# Reading a nanobody interface on a PfkB-domain protein

The target is a carbohydrate kinase PfkB domain-containing protein from Xanthomonadaceae, possibly just one domain of it. Every structure here is computed, and every effect on binding is a prediction rather than a measurement.

Target sequence: MIAEPSNEPTGTGGIYVDAHGRNTIVIGAGANSVLSAAFVDNQRALVASSGVLLAQLESPAETIESALALARECGVLTVLNAAPANAPTSIGLLKLSDVLTPNETEFAALLGRHVGERINADDVAALDGNTLHSLCRKLLPGGTVVVTLGSVGAFISHAEEQLRGDTAAHYRVGAESAQTVDTTGAGDAFNGALVASLAQAPTASFITHVRFATRYAARSTEVEGAATSMPRMVPEPAV

Starting nanobody: DVQLVESGGGLVQPGGSLRLSCAASESILRHSPRAWYRQGPGEQRELVAVIQANGKPDYADSVKGRFTISRDNAKNMVYLLMSNLRPEDTAVYYCNRQGFKPWGQGTQVTVSS

The two are predicted to dock like this:
């Protein structure tokens, strides 16, 4: 595998920076090849100047942990896309996440692994809000959990001391109407839109960002092909 | 590990102005986003303003047009200039790295006639 720094489409590997100066850093599939000493030196300054770092579990756990820890050292918001569901995780890794964005399958897996709860992924959307909130608090006591619920929308659970501008500690956001054609990549579209919104308007309430991400993800399902429906994150040259 | 020290609070009449300061000791923070939060009596802590490493600001709607966040990277300082202060701006103001623990002691701003 050869990793190339470039304006390549999302999900091909490497580190991507928001071209509009919002300083979102995304670690995609294949980024495991870029952890050289020179890479770390260059990425430290880039991470320090960013507002949000998004990671997923398709890279080695130690790579993800290093990136999340560096972001937190710099005061950069960390978002962990808990995909795929079978990726190994630890409590230490999860604690490095300010925001965790599992889907139903990933949420069920994390609960079984880290909380000792056995729930069927197909039942997650039907659980009442207080039950979901309690499970989210056990899973990530110090951060926000966003459980994506497919066509039902999303469930949000905040830590009590970090409501992120919201008035409620937990709530649901309904899905947008869409003429669904292809759901491939909807989770990636949701995560990308969420972090772009967080970076662009950091003073907006968290529900504002979730509503934007839900709308964007719904629209991504109206066209065929994950690559053609995915938002593009174009790197901006460093100043 | 990282320390942020707030100063510049005080008592001011409605319509008055204050300038808050945030000093940071860690050199890495010269080029990192910083934020001002506030917490009124019995209220949740709320984000007031953010300044990006490149100096780009963002403000909560409640203070837009009245508050100005700025930074001096050479001195590792961030400032909040508060103008046209109102009684509802009364709060303890905190400088922070986008909500990361630990929080400083803050600086009290009281707007009262």
């Amino acid at each position: 595998m050869i990793a190339e720094p470039s304006n390549e489409p999302t999900g091909t590997g490497g580190i991507y920076v928001d071209a509009h100066g919002r300083n979102t850093i995304v670690i995609g599939a294949g980024a495991n090849s870029v952890l050289s000493a020179a890479f770390v030196d260059n990425q430290r300054a880039l991470v320090a100047s960013s507002g949000v770092l998004l990671a997923q579990l398709e890279s080695p756990a130690e790579t993800i942990e290093s990136a999340l820890a560096l972001a937190r050292e710099c005061g950069v918001l960390t978002v962990l896309n808990a995909a795929p569901a079978n990726a190994p995780t630890s409590i230490g890794l999860l604690k490095l996440s300010d925001v965790l964005t599992p889907n139903e399958t990933e949420f069920a897996a994390l609960l079984g692994r880290h909380v000792g709860e056995r729930i069927n992924a197909d039942d997650v959307a039907a659980l009442d809000g207080n039950t979901l909130h309690s499970l989210c608090r056990k899973l990530l006591p110090g951060g926000t959990v966003v459980v994506t619920l497919g066509s039902v929308g999303a469930f949000i659970s905040h830590a009590e001391e970090q409501l992120r501008g919201d008035t409620a500690a937990h709530y649901r956001v309904g899905a947008e109407s869409a003429q669904t054609v292809d759901t491939t990549g909807a989770g990636d579209a949701f995560n990308g839109a969420l972090v772009a919104s967080l970076a662009q308007a950091p003073t907006a309430s968290f529900i504002t960002h979730v509503r934007f991400a839900t709308r964007y993800a719904a629209r991504s399902t109206e066209v065929e092909g994950a690559a053609t429906s995915m938002p593009r994150m174009v790197p901006e040259p460093a100043v | 590990d990282v320390q942020l020290v707030e100063s510049g609070g005080g008592l001011v009449q409605p319509g008055g102005s204050l300038r808050l300061s945030c000093a940071a000791s860690e050199s890495i923070l010269r080029h990192s986003p910083r934020a001002w939060y506030r917490q009124g009596p019995g209220e949740q802590r709320e984000l007031v303003a953010v300044i990006q490493a490149n100096g780009k600001p963002d403000y909560a709607d409640s203070v837009k047009g009245r508050f100005t966040i700025s930074r001096d990277n050479a001195k590792n300082m961030v400032y909040l200039l508060m103008s046209n202060l109102r009684p509802e701006d009364t709060a303890v103001y905190y400088c922070n790295r986008q909500g990361f623990k630990p929080w400083g002691q803050g600086t009290q701003v009281t707007v009262s006639s």

The target's site is largely loop, with helix ends and a short strand. It takes in A48–G51, R72–T78, D98, E160–R164 and A199–A204. Numbering runs sequentially along each chain, without an antibody numbering scheme.

Each round makes a change to the incumbent, the best design so far. Changes always belong to the binder.

## 1. Q98P

In CDR3, Q98 hydrogen-bonds to the target backbone at G51 and G75. Could you tell me whether Q98P improves affinity?

Result: No, predicted affinity drops sharply. The variant finds no convincing docked position. Proline cannot donate hydrogen bonds and restricts the loop, which may matter in this particular design.

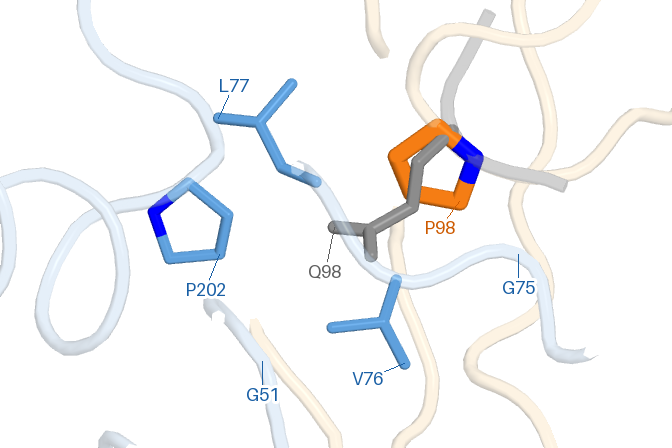
Q98P near target G51, G75 and V76, with the old side chain gray, the new one orange and target residues blue. These views use one predicted model apiece and draw its polar contacts as dashes; the discussion ignores those that don't recur across predictions.

## 2. S32I

S32, in CDR1, hydrogen-bonds to the backbone of target A48 and C74. Is binding enhanced by S32I?

Result: No, modelled binding is greatly diminished, and no reliable complex emerges. Isoleucine removes the hydroxyl and adds branched bulk, probably where there is little room.

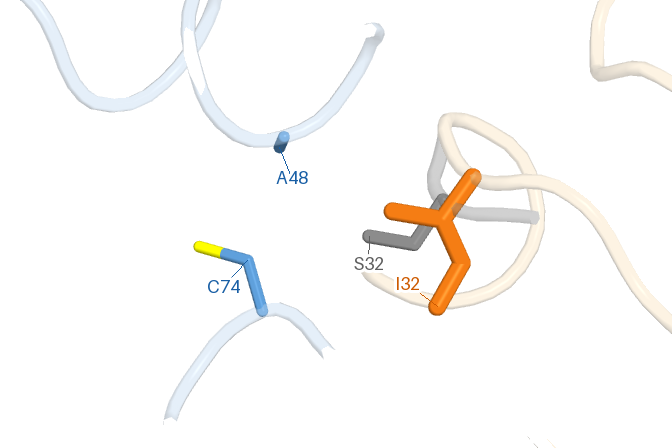
S32I beside target A48 and C74.

## 3. Y59I

Y59, in CDR2, uses its backbone to hydrogen-bond with target T203. Y59I: keep or toss?

Result: Keep; predicted binding improves, and this becomes the incumbent. I59 makes the same backbone bond, while binder Q98 loses its bond to target G51. The contacts do not explain the gain.

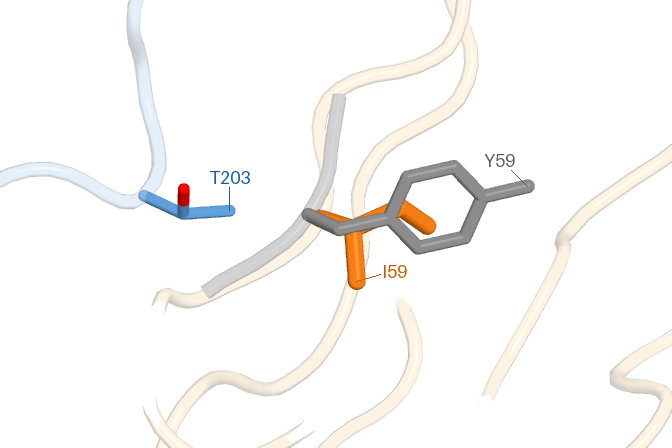
Y59I beside target T203.

## 4. Q52W

Q52, in CDR2, hydrogen-bonds to the backbone of target A199. How does Q52W compare with the incumbent?

Result: It falls short in predicted affinity. Tryptophan rests against target G51 and P202, and some contacts form elsewhere, but the A199 bond goes. Binder D58 and Q44 also lose their bonds to the backbone of target T203 and E160, respectively. The large ring may shift the binder at the expense of polar contacts.

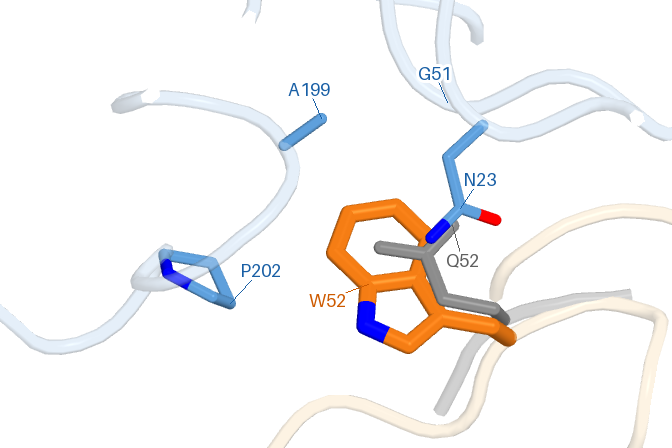
Q52W among target N23, G51, A199 and P202.

## 5. R97S

R97, in CDR3, hydrogen-bonds to the backbone of target R72 and E73 and lies against G75. Is R97S better, worse or the same?

Result: Far worse, by prediction. Serine only grazes target C74 and G75, and binder K101 trades its salt bridge with target E161 for a backbone bond at E73. Serine seems too short to replace arginine, whose tip can donate hydrogen bonds to the exposed carbonyls at a helix end.

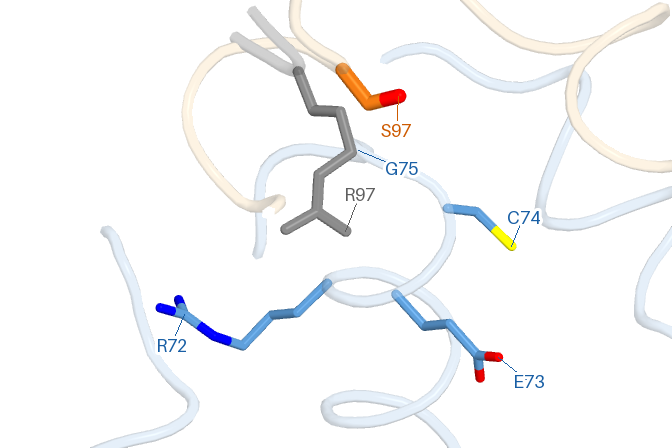
R97S alongside target R72 through G75.

## 6. R97Y

The incumbent still has R97 reaching the backbone of target R72 and E73. Would you say R97Y improves affinity?

Result: No, computed affinity drops. Tyrosine packs against target C74 and G75 but makes neither of arginine's bonds, and binder K101 again loses its salt bridge. The penalty is milder than serine's, suggesting that bulk recovers only part of arginine's contribution.

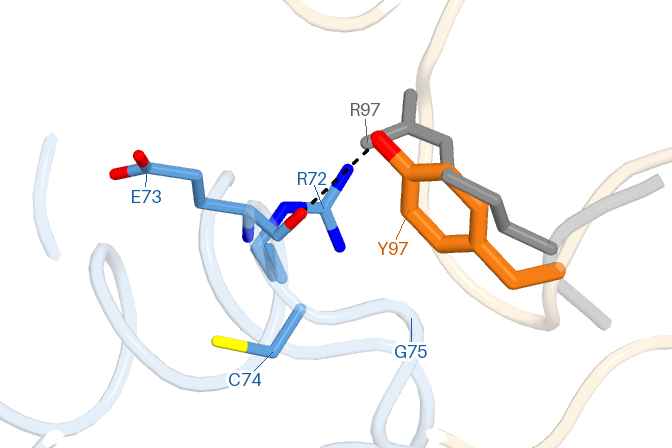
R97Y alongside target R72 through G75.

## 7. D58N

D58, in CDR2, sits against target A201–T203 and hydrogen-bonds to both the backbone and side chain of T203. Does D58N enhance binding?

Result: No, predicted binding is diminished. Asparagine still touches target P202 but bonds to the Q200 backbone, abandoning T203. A carboxylate is probably better suited to accepting hydrogen bonds from both threonine's hydroxyl and its backbone NH.

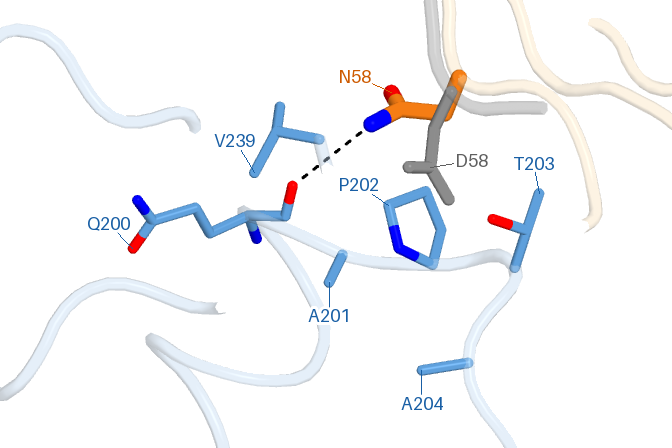
D58N near target Q200 through A204.

## 8. S32E

In the incumbent, S32 hydrogen-bonds to the backbone of target A48 and nestles against C74. Keep or toss S32E?

Result: Toss; modelled binding worsens greatly, with no trustworthy placement of the binder. A charged replacement fares as poorly as a hydrophobic one. Both outsize serine and lack its hydroxyl, so this spot appears to want a small hydrogen-bond donor.

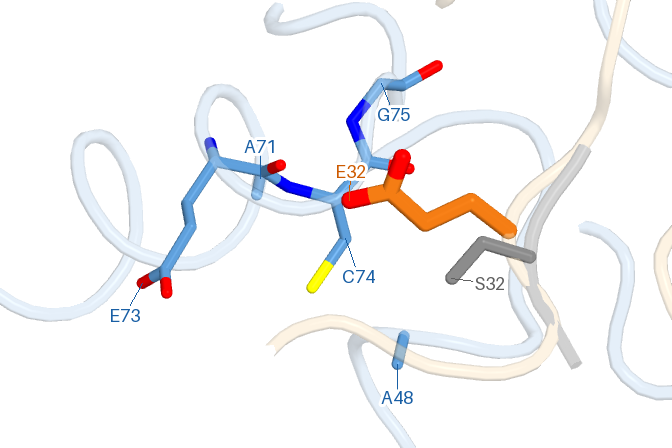
S32E near target A48 and C74, with the variant laid onto the earlier design's pose.

## 9. P33Y

P33, in CDR1, lightly brushes target A48, S50, G51 and C74–V76. How does P33Y measure up to the incumbent?

Result: It falls far short in predicted affinity. Tyrosine makes only faint contact with target C74, G75 and P202, while binder S32 and I59 lose their bonds to target A48 and T203. Proline's compact ring may shape the loop and let its neighbors approach.

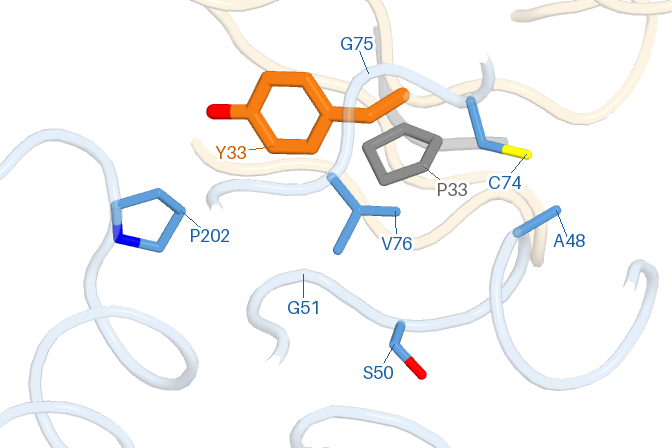
P33Y near target A48, S50, G51, C74 and G75.

## 10. F100R

F100, in CDR3, packs against target R72, G75, V76 and D98. Is F100R better, worse or the same?

Result: Better, as computed, and it becomes the incumbent. Arginine forms a salt bridge with target D98, hydrogen-bonds to the R72 and V76 backbone, and still packs against R72. Binder Q98 also settles against target V76 and L77. These gains apparently outweigh the nearby positive charge of R72 and the loss of hydrogen bonds from binder Q44 and I59.

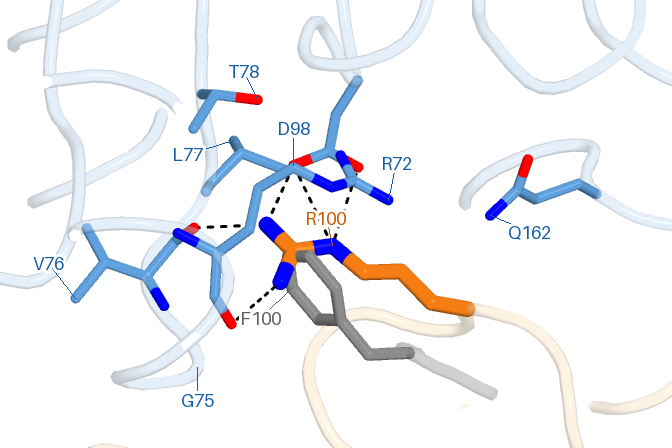
F100R among target R72, G75, V76 and D98.

## 11. R100P

R100 now links the side chain of target D98 with the backbone at R72 and V76. Can you tell me whether R100P improves affinity?

Result: No, predicted affinity drops steeply. Proline scarcely reaches target R72 and D98, and binder Q98 loses its hold on target G75–L77. The likely cause is lost reach and charge, perhaps compounded by a reshaped loop.

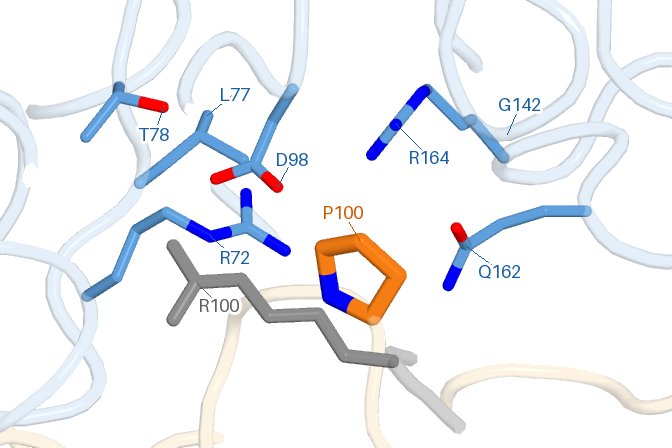
R100P near target R72 and D98.

## 12. R100E

R100 pairs with negative D98 on the target while lying close to positive R72. Is binding enhanced by R100E?

Result: No, expected binding is greatly diminished. Glutamate does form a salt bridge with target R72, but the D98 pairing and backbone bonds vanish. An acid probably suits these carbonyls and the nearby carboxylate poorly, whatever it gains from R72.

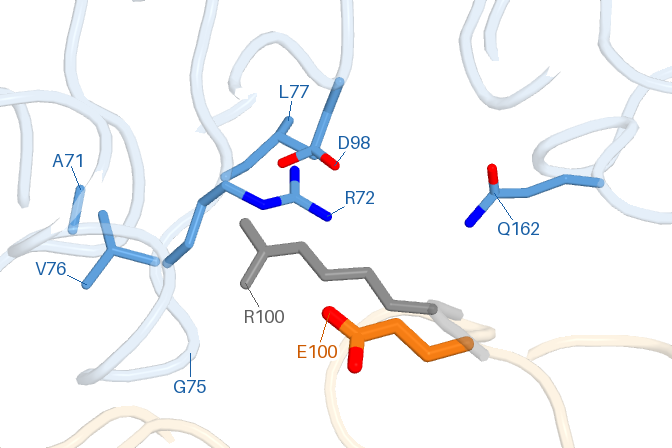
R100E near target R72, V76 and D98.

## 13. H31T

H31, in CDR1, just skims target A48 and S49. H31T: keep or toss?

Result: Either; predicted binding is about unchanged, so the incumbent stays. Threonine skims target A48, and binder R97 loses its bond to target R72 without evident cost. This peripheral side chain seems to contribute little.

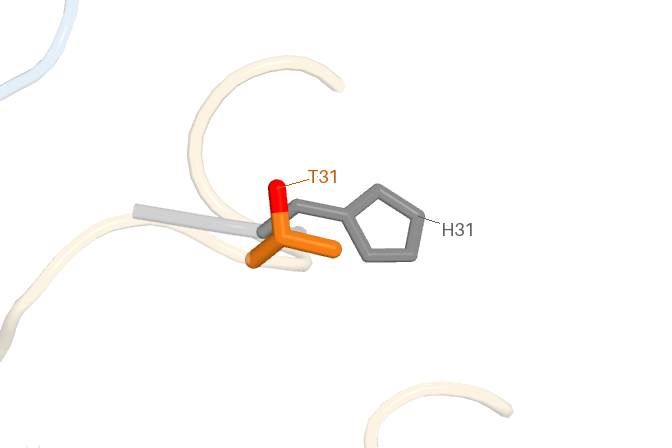
H31T, with no target residue close enough to be drawn.

## 14. Q98P

Binder Q98 now hydrogen-bonds to the backbone of target G75 and lies against V76 and L77. How does Q98P compare with the present incumbent?

Result: It matches closely in predicted affinity, and the incumbent stays. Proline packs against target G75. Binder R97 and G99 lose bonds to target R72 and Q162, while binder H31, S32 and Q52 gain contacts.

The same change was very costly in round 1, before Y59I and F100R. Perhaps R100 now secures the loop, but neither change is isolated as the cause. A change's effect depends on its background.

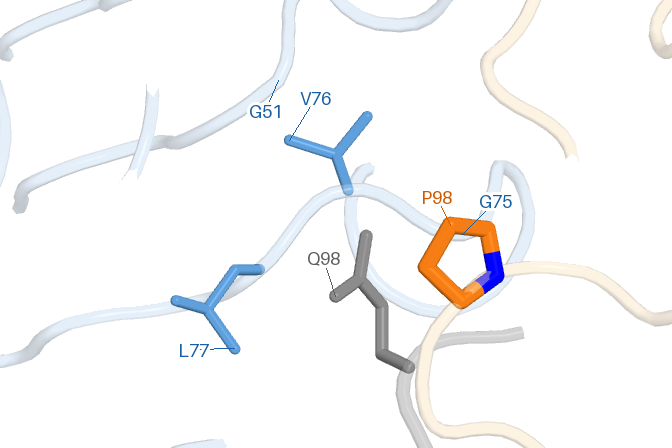
Q98P beside target G51, G75, V76 and L77.

## 15. K56R

K56, in CDR2, has only glancing contact with target Q200. Is K56R better, worse or the same?

Result: Better, by prediction, and it is carried forward. Arginine hydrogen-bonds to the backbone of target A199 and Q200. Binder R100 gains a bond to target C74 as binder S32 loses its own. With charge unchanged, the benefit probably comes from arginine's longer reach and broad donor group at this helix end.

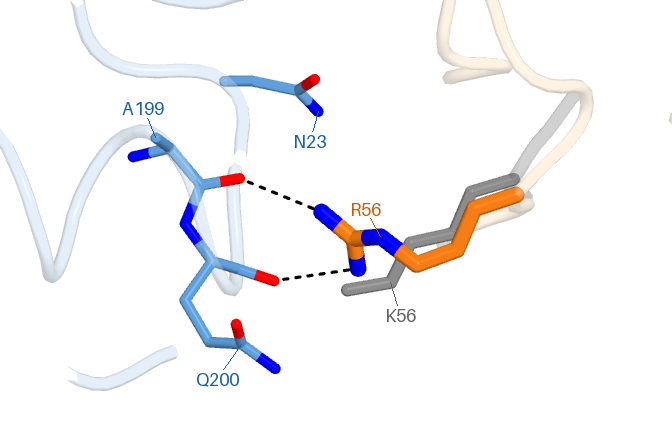
K56R near target N23, A199 and Q200.

## What this target wants

The best design combines Y59I, F100R and K56R. It is predicted to bind far better than the start, with a confidently modelled interface.

Final nanobody: DVQLVESGGGLVQPGGSLRLSCAASESILRHSPRAWYRQGPGEQRELVAVIQANGRPDIADSVKGRFTISRDNAKNMVYLLMSNLRPEDTAVYYCNRQGRKPWGQGTQVTVSS

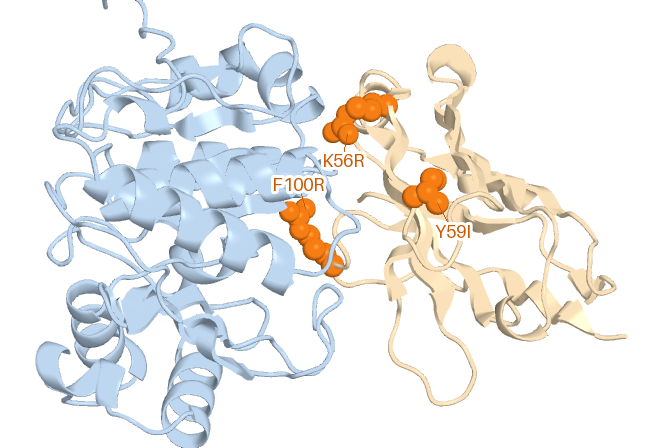
The final complex, with the target pale blue, the binder pale orange and side chains that differ from the start as orange spheres.

The predictions favor long hydrogen-bond donors facing the target's exposed backbone: binder R56 at target A199 and Q200, binder R97 at R72 and E73, and binder R100 at R72, C74 and V76, where it also pairs with target D98. They favor aspartate at binder 58 to grip target T203, and compact serine and proline at binder 32 and 33. Isoleucine is preferred to tyrosine at binder 59, for unclear reasons.

Binder 31 tolerates threonine, while binder 98 tolerates proline only in the later background. On the binder, the predictions argue against bulk at 32, 33 and 52, asparagine at 58, serine or tyrosine at 97, and proline or glutamate at 100.